Client: What surface of the target does this nanobody cover?

Consultant: A largely helical face of a PaaI family thioesterase from an unclassified Salinisphaera, with adjoining loops and strands. Structures and outcomes alike come from computer prediction, not measurement.

Client: The target sequence is: MSEVSPADIERMIADNVDLAEGFRFEVLDLADGARVKLHYNDRMLRLGGTISGPVLMMLVDTAMYAAVIAHAEHGQYGVTSHLNIEFLRRPPPAALIAKARLLRVGRRQVTGTVVIHSEGESRPVLHATGGYALFPPVRGA

The starting binder, numbered sequentially rather than by an antibody scheme, is: EVQLVESGGGLVQAGESLRLSCAASGSISGFFVLGWYRQPPGKQREGVAAIYRFGAAFYAESVKGRFAISKANAKNTVYLQMNSLRPEDTAVYYCKVVQALETYWGQGTQVTVSS

Binder framework residue K96 borders CDR3 and hydrogen-bonds to the target's D15 backbone. Is predicted binding lower or higher after K96R?

Consultant: Lower, with no reliable pose. Arginine keeps the charge, but its broader tip may fit poorly.

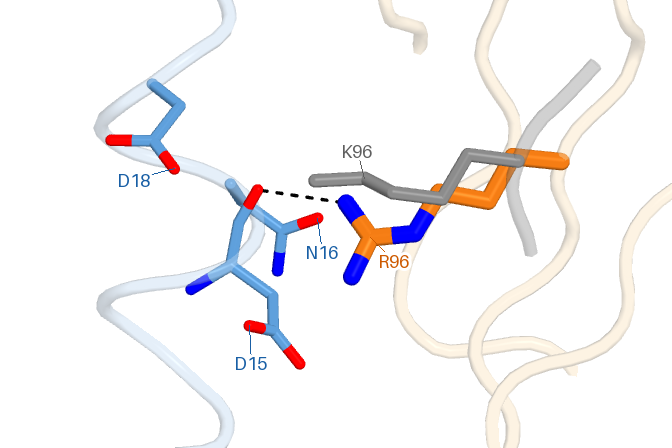
K96R near target D15, N16 and D18, with the old side chain gray, the new orange and the target blue. In every panel, a dashed line is a polar contact in that particular model; the text follows the consensus of the predictions, so the two can differ.

Client: F32, in the binder's CDR1, rests against target M12, T62 and Y65. What happens with F32H?

Consultant: Predicted binding weakens, and the placement becomes uncertain. A polar ring probably suits this greasy patch less well.

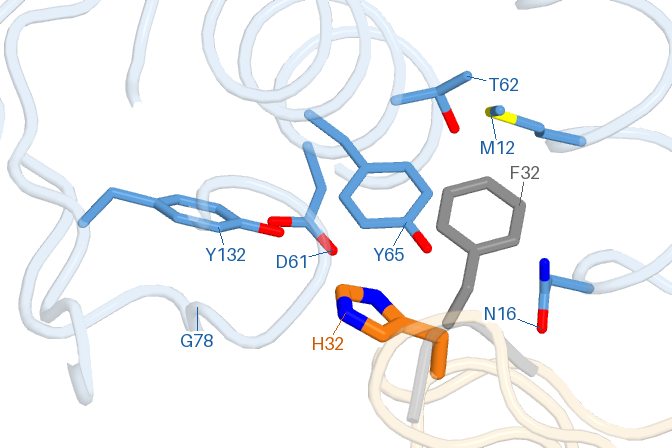
F32H near target M12, T62 and Y65.

Client: The binder's A100, in CDR3, touches target Q76 and Y77. Would A100G make the binder better?

Consultant: Probably, yes; it models far better and becomes the current lead. G100's backbone hydrogen-bonds to target Y65, and binder R53 gains a hydrogen bond to target T80. Losing the methyl may let the loop settle closer.

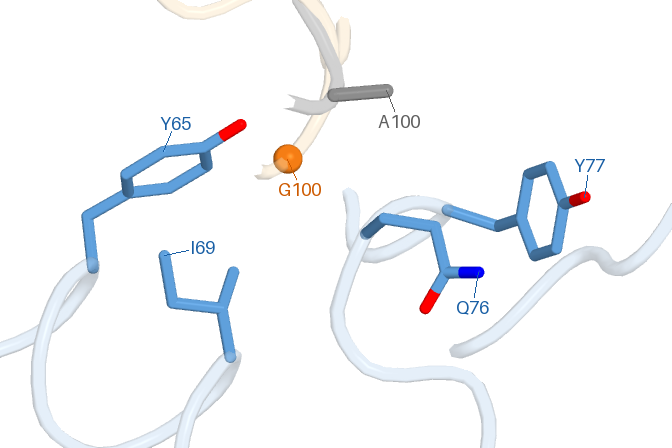
A100G near target Y65, Q76 and Y77.

Client: Binder F32 now also reaches target I13, while V98 in CDR3 touches target M12 and N16. Could F32V with V98N weaken the interaction?

Consultant: Yes, greatly, by prediction. V32 keeps only Y65, and N98 only M12. Thinner hydrophobic packing is a plausible cause, though either swap could be responsible.

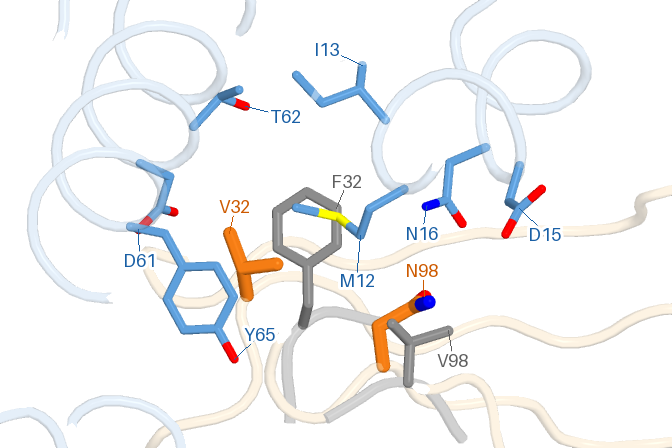
F32V and V98N near target M12, N16 and Y65.

Client: The binder's F54, in CDR2, lies against target D61 and L83. Would F54N help or hurt?

Consultant: Hurt badly, the model suggests, leaving no convincing pose. Asparagine may lose the ring's packing without placing its amide where it can compensate.

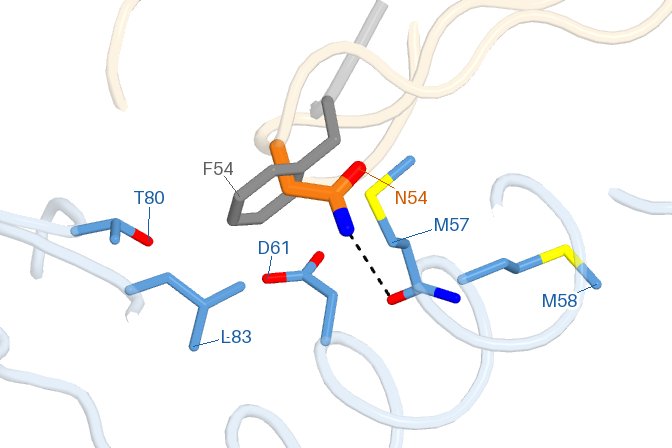
F54N near target D61 and L83.

Client: Binder L101, in CDR3, nestles among target V4, D8, I9, M12 and I69. Would L101G be a gain or a loss?

Consultant: A large predicted loss, with no dependable placement. Glycine presumably leaves this mostly hydrophobic hollow empty.

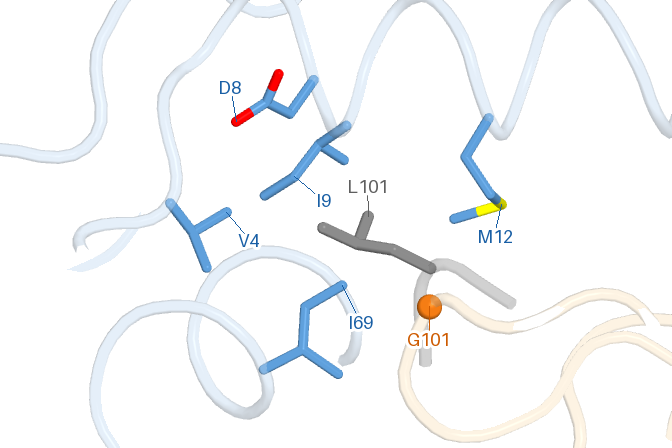
L101G overlaid on the earlier pose, near target V4, I9, M12 and I69.

Client: Binder G30, in CDR1, grazes target Y65, G78 and V79, and F54 still meets D61 and L83. Is binding lower or higher after G30P with F54W?

Consultant: Much lower in the prediction, and the pose is unresolved. Proline could strain the loop, or tryptophan could crowd the target.

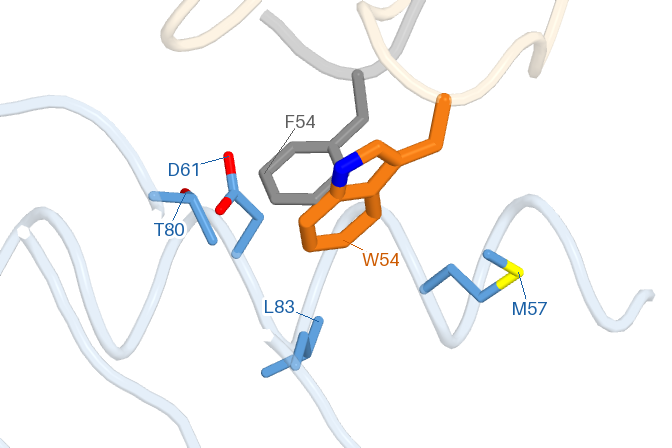
F54W near target D61, T80 and L83.

Client: In the binder's CDR2, R53 forms a salt bridge with target D61 and hydrogen bonds to T80 and Y132, while G100 bonds to Y65. What happens with R53H plus G100F?

Consultant: Predicted binding gets far weaker, with no settled pose. Histidine lacks arginine's reach, and phenylalanine may obstruct the loop's approach; either could suffice.

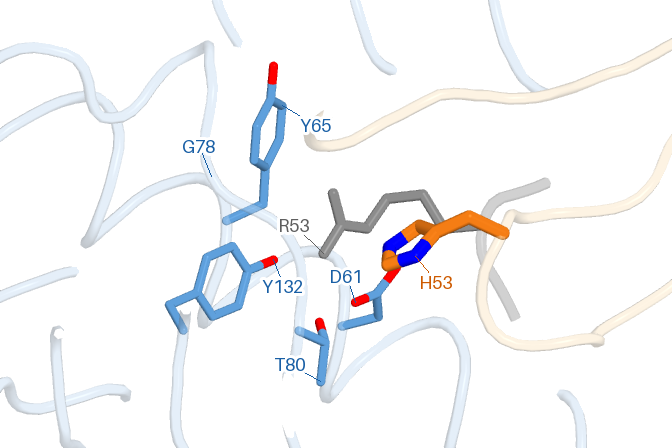
R53H near target D61, T80 and Y132.

Client: Take binder F32, on target M12, I13, T62 and Y65, and R53, with those same polar links. Would F32W with R53K improve things?

Consultant: Probably not; it models far worse and finds no clear placement. Tryptophan may be too large, and lysine has fewer ways to hydrogen-bond, but their effects aren't separated.

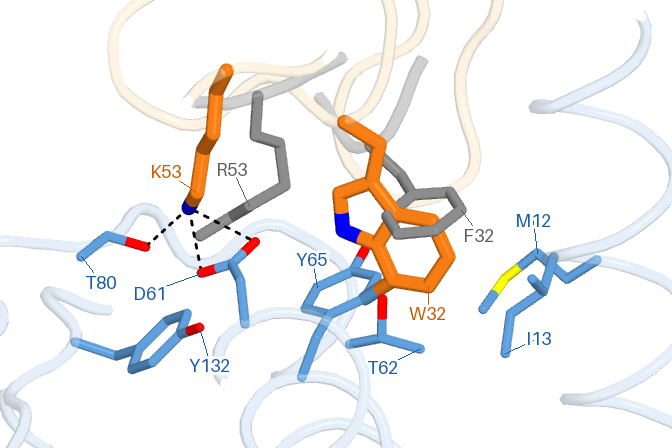
F32W and R53K near target M12, D61, Y65 and T80.

Client: Could F32G alone, at that same binder position, weaken the interaction?

Consultant: Yes, a steep drop is predicted, without a trustworthy pose. Removing the ring probably leaves a gap between the target's helices.

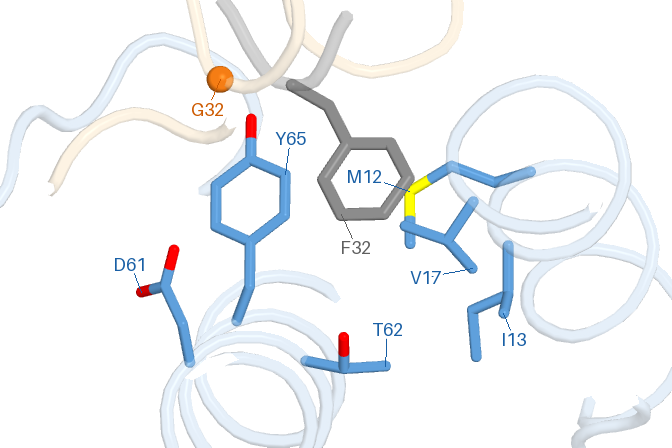
F32G near target M12, I13, T62 and Y65.

Client: Binder F32 fills that patch, while A50 in CDR2 just brushes target L19. Would F32L with A50N help or hurt?

Consultant: Neither, really; predicted binding is similar, so the current lead stays. L32 touches target M12, D61 and Y65, while N50 meets L19 and hydrogen-bonds to the N16 backbone. Leucine may be an adequate filler, or N50 may offset a loss.

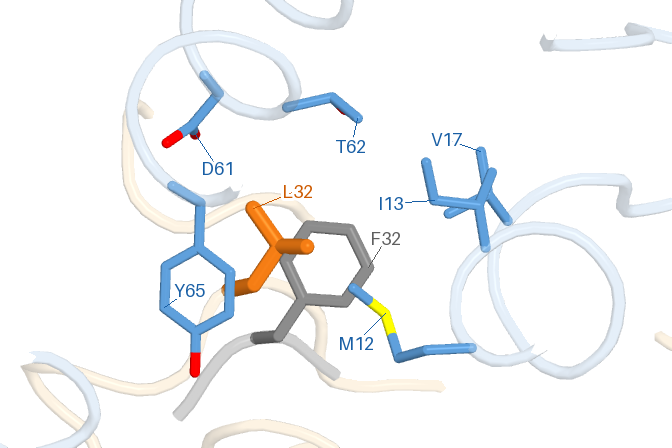
F32L near target M12, D61 and Y65.

Client: Binder G30 skims target Y65, G78 and V79, and F54 leans on D61 and L83. Would G30S with F54S be a gain or a loss?

Consultant: A large predicted gain, and both carry into the current lead. S30 touches target Y77. S54 meets M57 and hydrogen-bonds to D61 through side chain and backbone, although binder R53 loses its salt bridge. A compact hydroxyl may fit where asparagine doesn't, but neither swap can take sole credit.

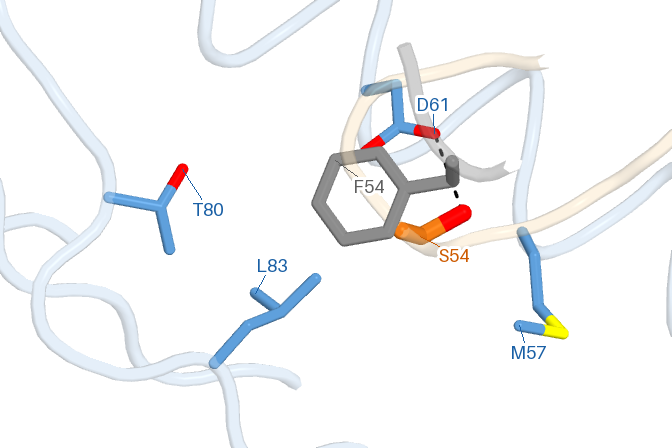
F54S near target M57 and D61.

Client: Binder F32 now contacts target M12, D61, T62 and Y65, and S54 holds D61. Is binding lower or higher after F32M with S54F?

Consultant: Far lower, as modelled, with no firm pose. Restoring phenylalanine removes the hydroxyl that bonds to D61, though flexible methionine could also contribute.

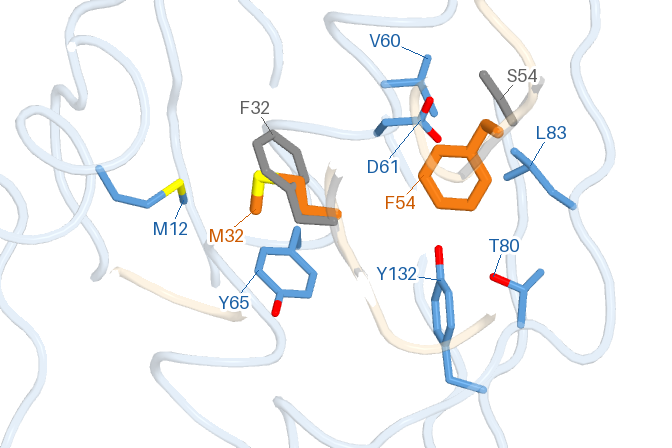
F32M and S54F overlaid on the earlier pose, near target M12, D61 and Y65.

Client: Binder S27, in CDR1, has no lasting target contact, while Y52 in CDR2 rests on target M58 and D61. What happens with S27N plus Y52D?

Consultant: Predicted binding falls sharply, and the placement is in doubt. I suspect Y52D, which trades a ring for negative charge near D61, but it isn't isolated.

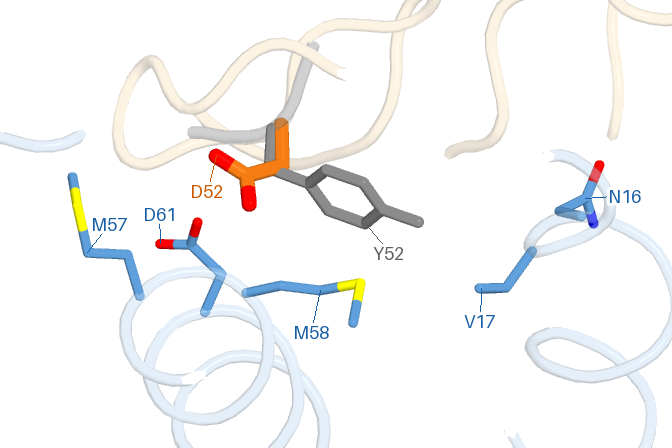
Y52D overlaid on the earlier pose, near target M58 and D61.

Client: Binder F58, in CDR2, covers target P54, V55 and M58, and L101 touches V4, D8, I9 and I69. Would F58L with L101V make the binder better?

Consultant: Probably, yes; it models better, and both join the current lead. L58 keeps P54 and M58, while V101 retains V4, D8 and I9 and exchanges I69 for M12. Smaller hydrophobes may seat more snugly, though their separate contributions are unknown.

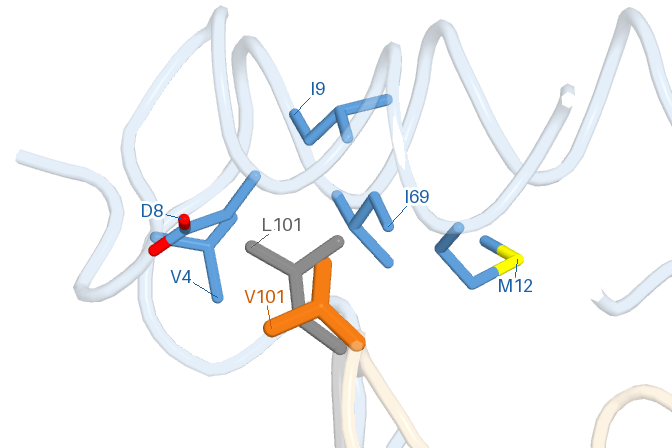
L101V near target V4, D8, I9 and M12.

Client: Binder Y52 now touches target V17, M58 and D61 and hydrogen-bonds to the V17 backbone. Could Y52E weaken the interaction?

Consultant: Yes, severely in the prediction, and no credible pose emerges. Like aspartate, glutamate probably sacrifices packing and repels D61.

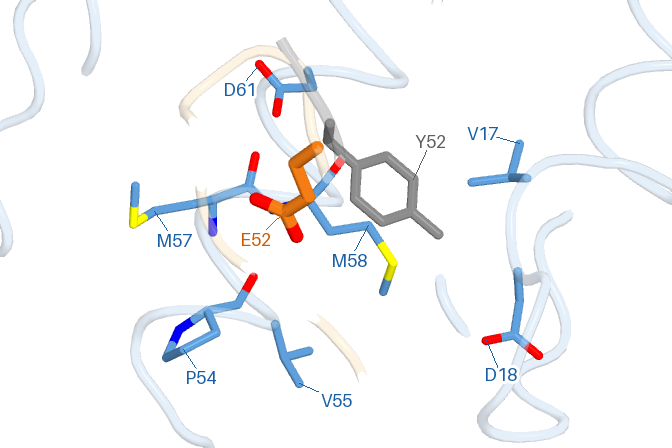
Y52E overlaid on the earlier pose, near target V17, M58 and D61.

Client: In the binder's CDR3, Q99 touches target Y77, and V101 sits among V4, D8, I9 and M12. Would Q99Y with V101Y help or hurt?

Consultant: Hurt, by prediction. Y99 keeps Y77, but Y101 now touches M1, M12 and Q76. Its ring may be too bulky for the hollow, though Y99 could share the blame.

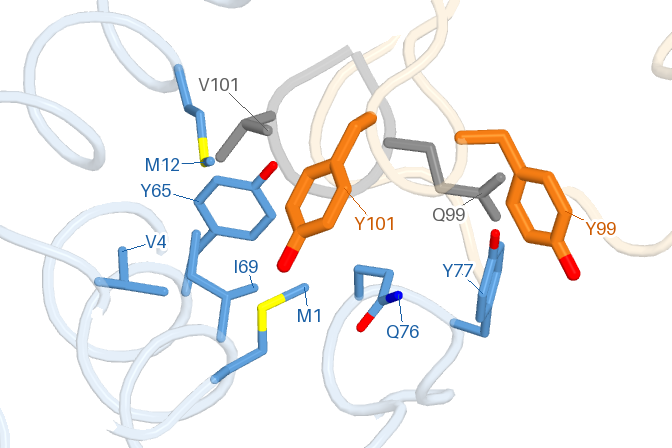
Q99Y and V101Y near target M1, M12, Q76 and Y77.

Client: Binder L58 lies on target P54 and M58, and Q99 on Y77. Would L58A with Q99F be a gain or a loss?

Consultant: A large predicted loss, with the pose uncertain. Alanine may be too short to cover its patch, or a ring at 99 may be unwelcome.

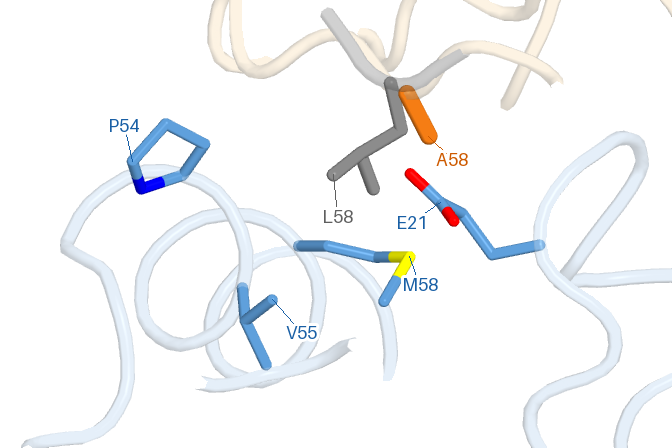
L58A overlaid on the earlier pose, near target P54 and M58.

Client: Which design comes out best?

Consultant: The one carrying G30S, F54S, F58L, A100G and L101V. It has a confidently modelled interface and is predicted to bind far better than the start.

Its sequence is: EVQLVESGGGLVQAGESLRLSCAASGSISSFFVLGWYRQPPGKQREGVAAIYRSGAALYAESVKGRFAISKANAKNTVYLQMNSLRPEDTAVYYCKVVQGVETYWGQGTQVTVSS

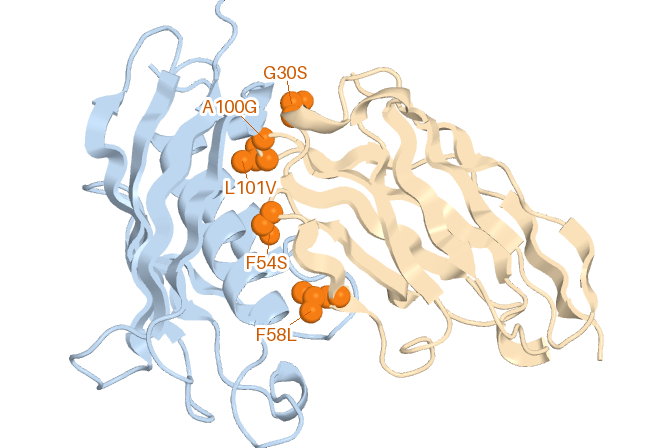
The final complex, target pale blue and binder pale orange, with changed side chains as orange spheres.

Client: So what does this target want from a binder?

Consultant: The predictions favor hydrophobic side chains of the right size. That means phenylalanine, or possibly leucine, at binder 32 against target M12 and Y65; leucine at 58 over target P54 and M58; and valine at 101 among target V4, I9 and M12. Glycine at binder 100 seems to let the backbone reach target Y65.

Around target D61, they favor binder Y52 for packing and a bond to the V17 backbone, R53 for hydrogen bonds to G78, T80 and Y132, and S54 for bonds to D61 itself, with S30 as its companion swap against Y77.

They argue against acids at binder 52, glycine at 32 or 101, histidine at 32, asparagine at 54 and arginine at 96. Larger rings at 32, 54 and 99 through 101 also look risky, though that evidence comes only from paired swaps.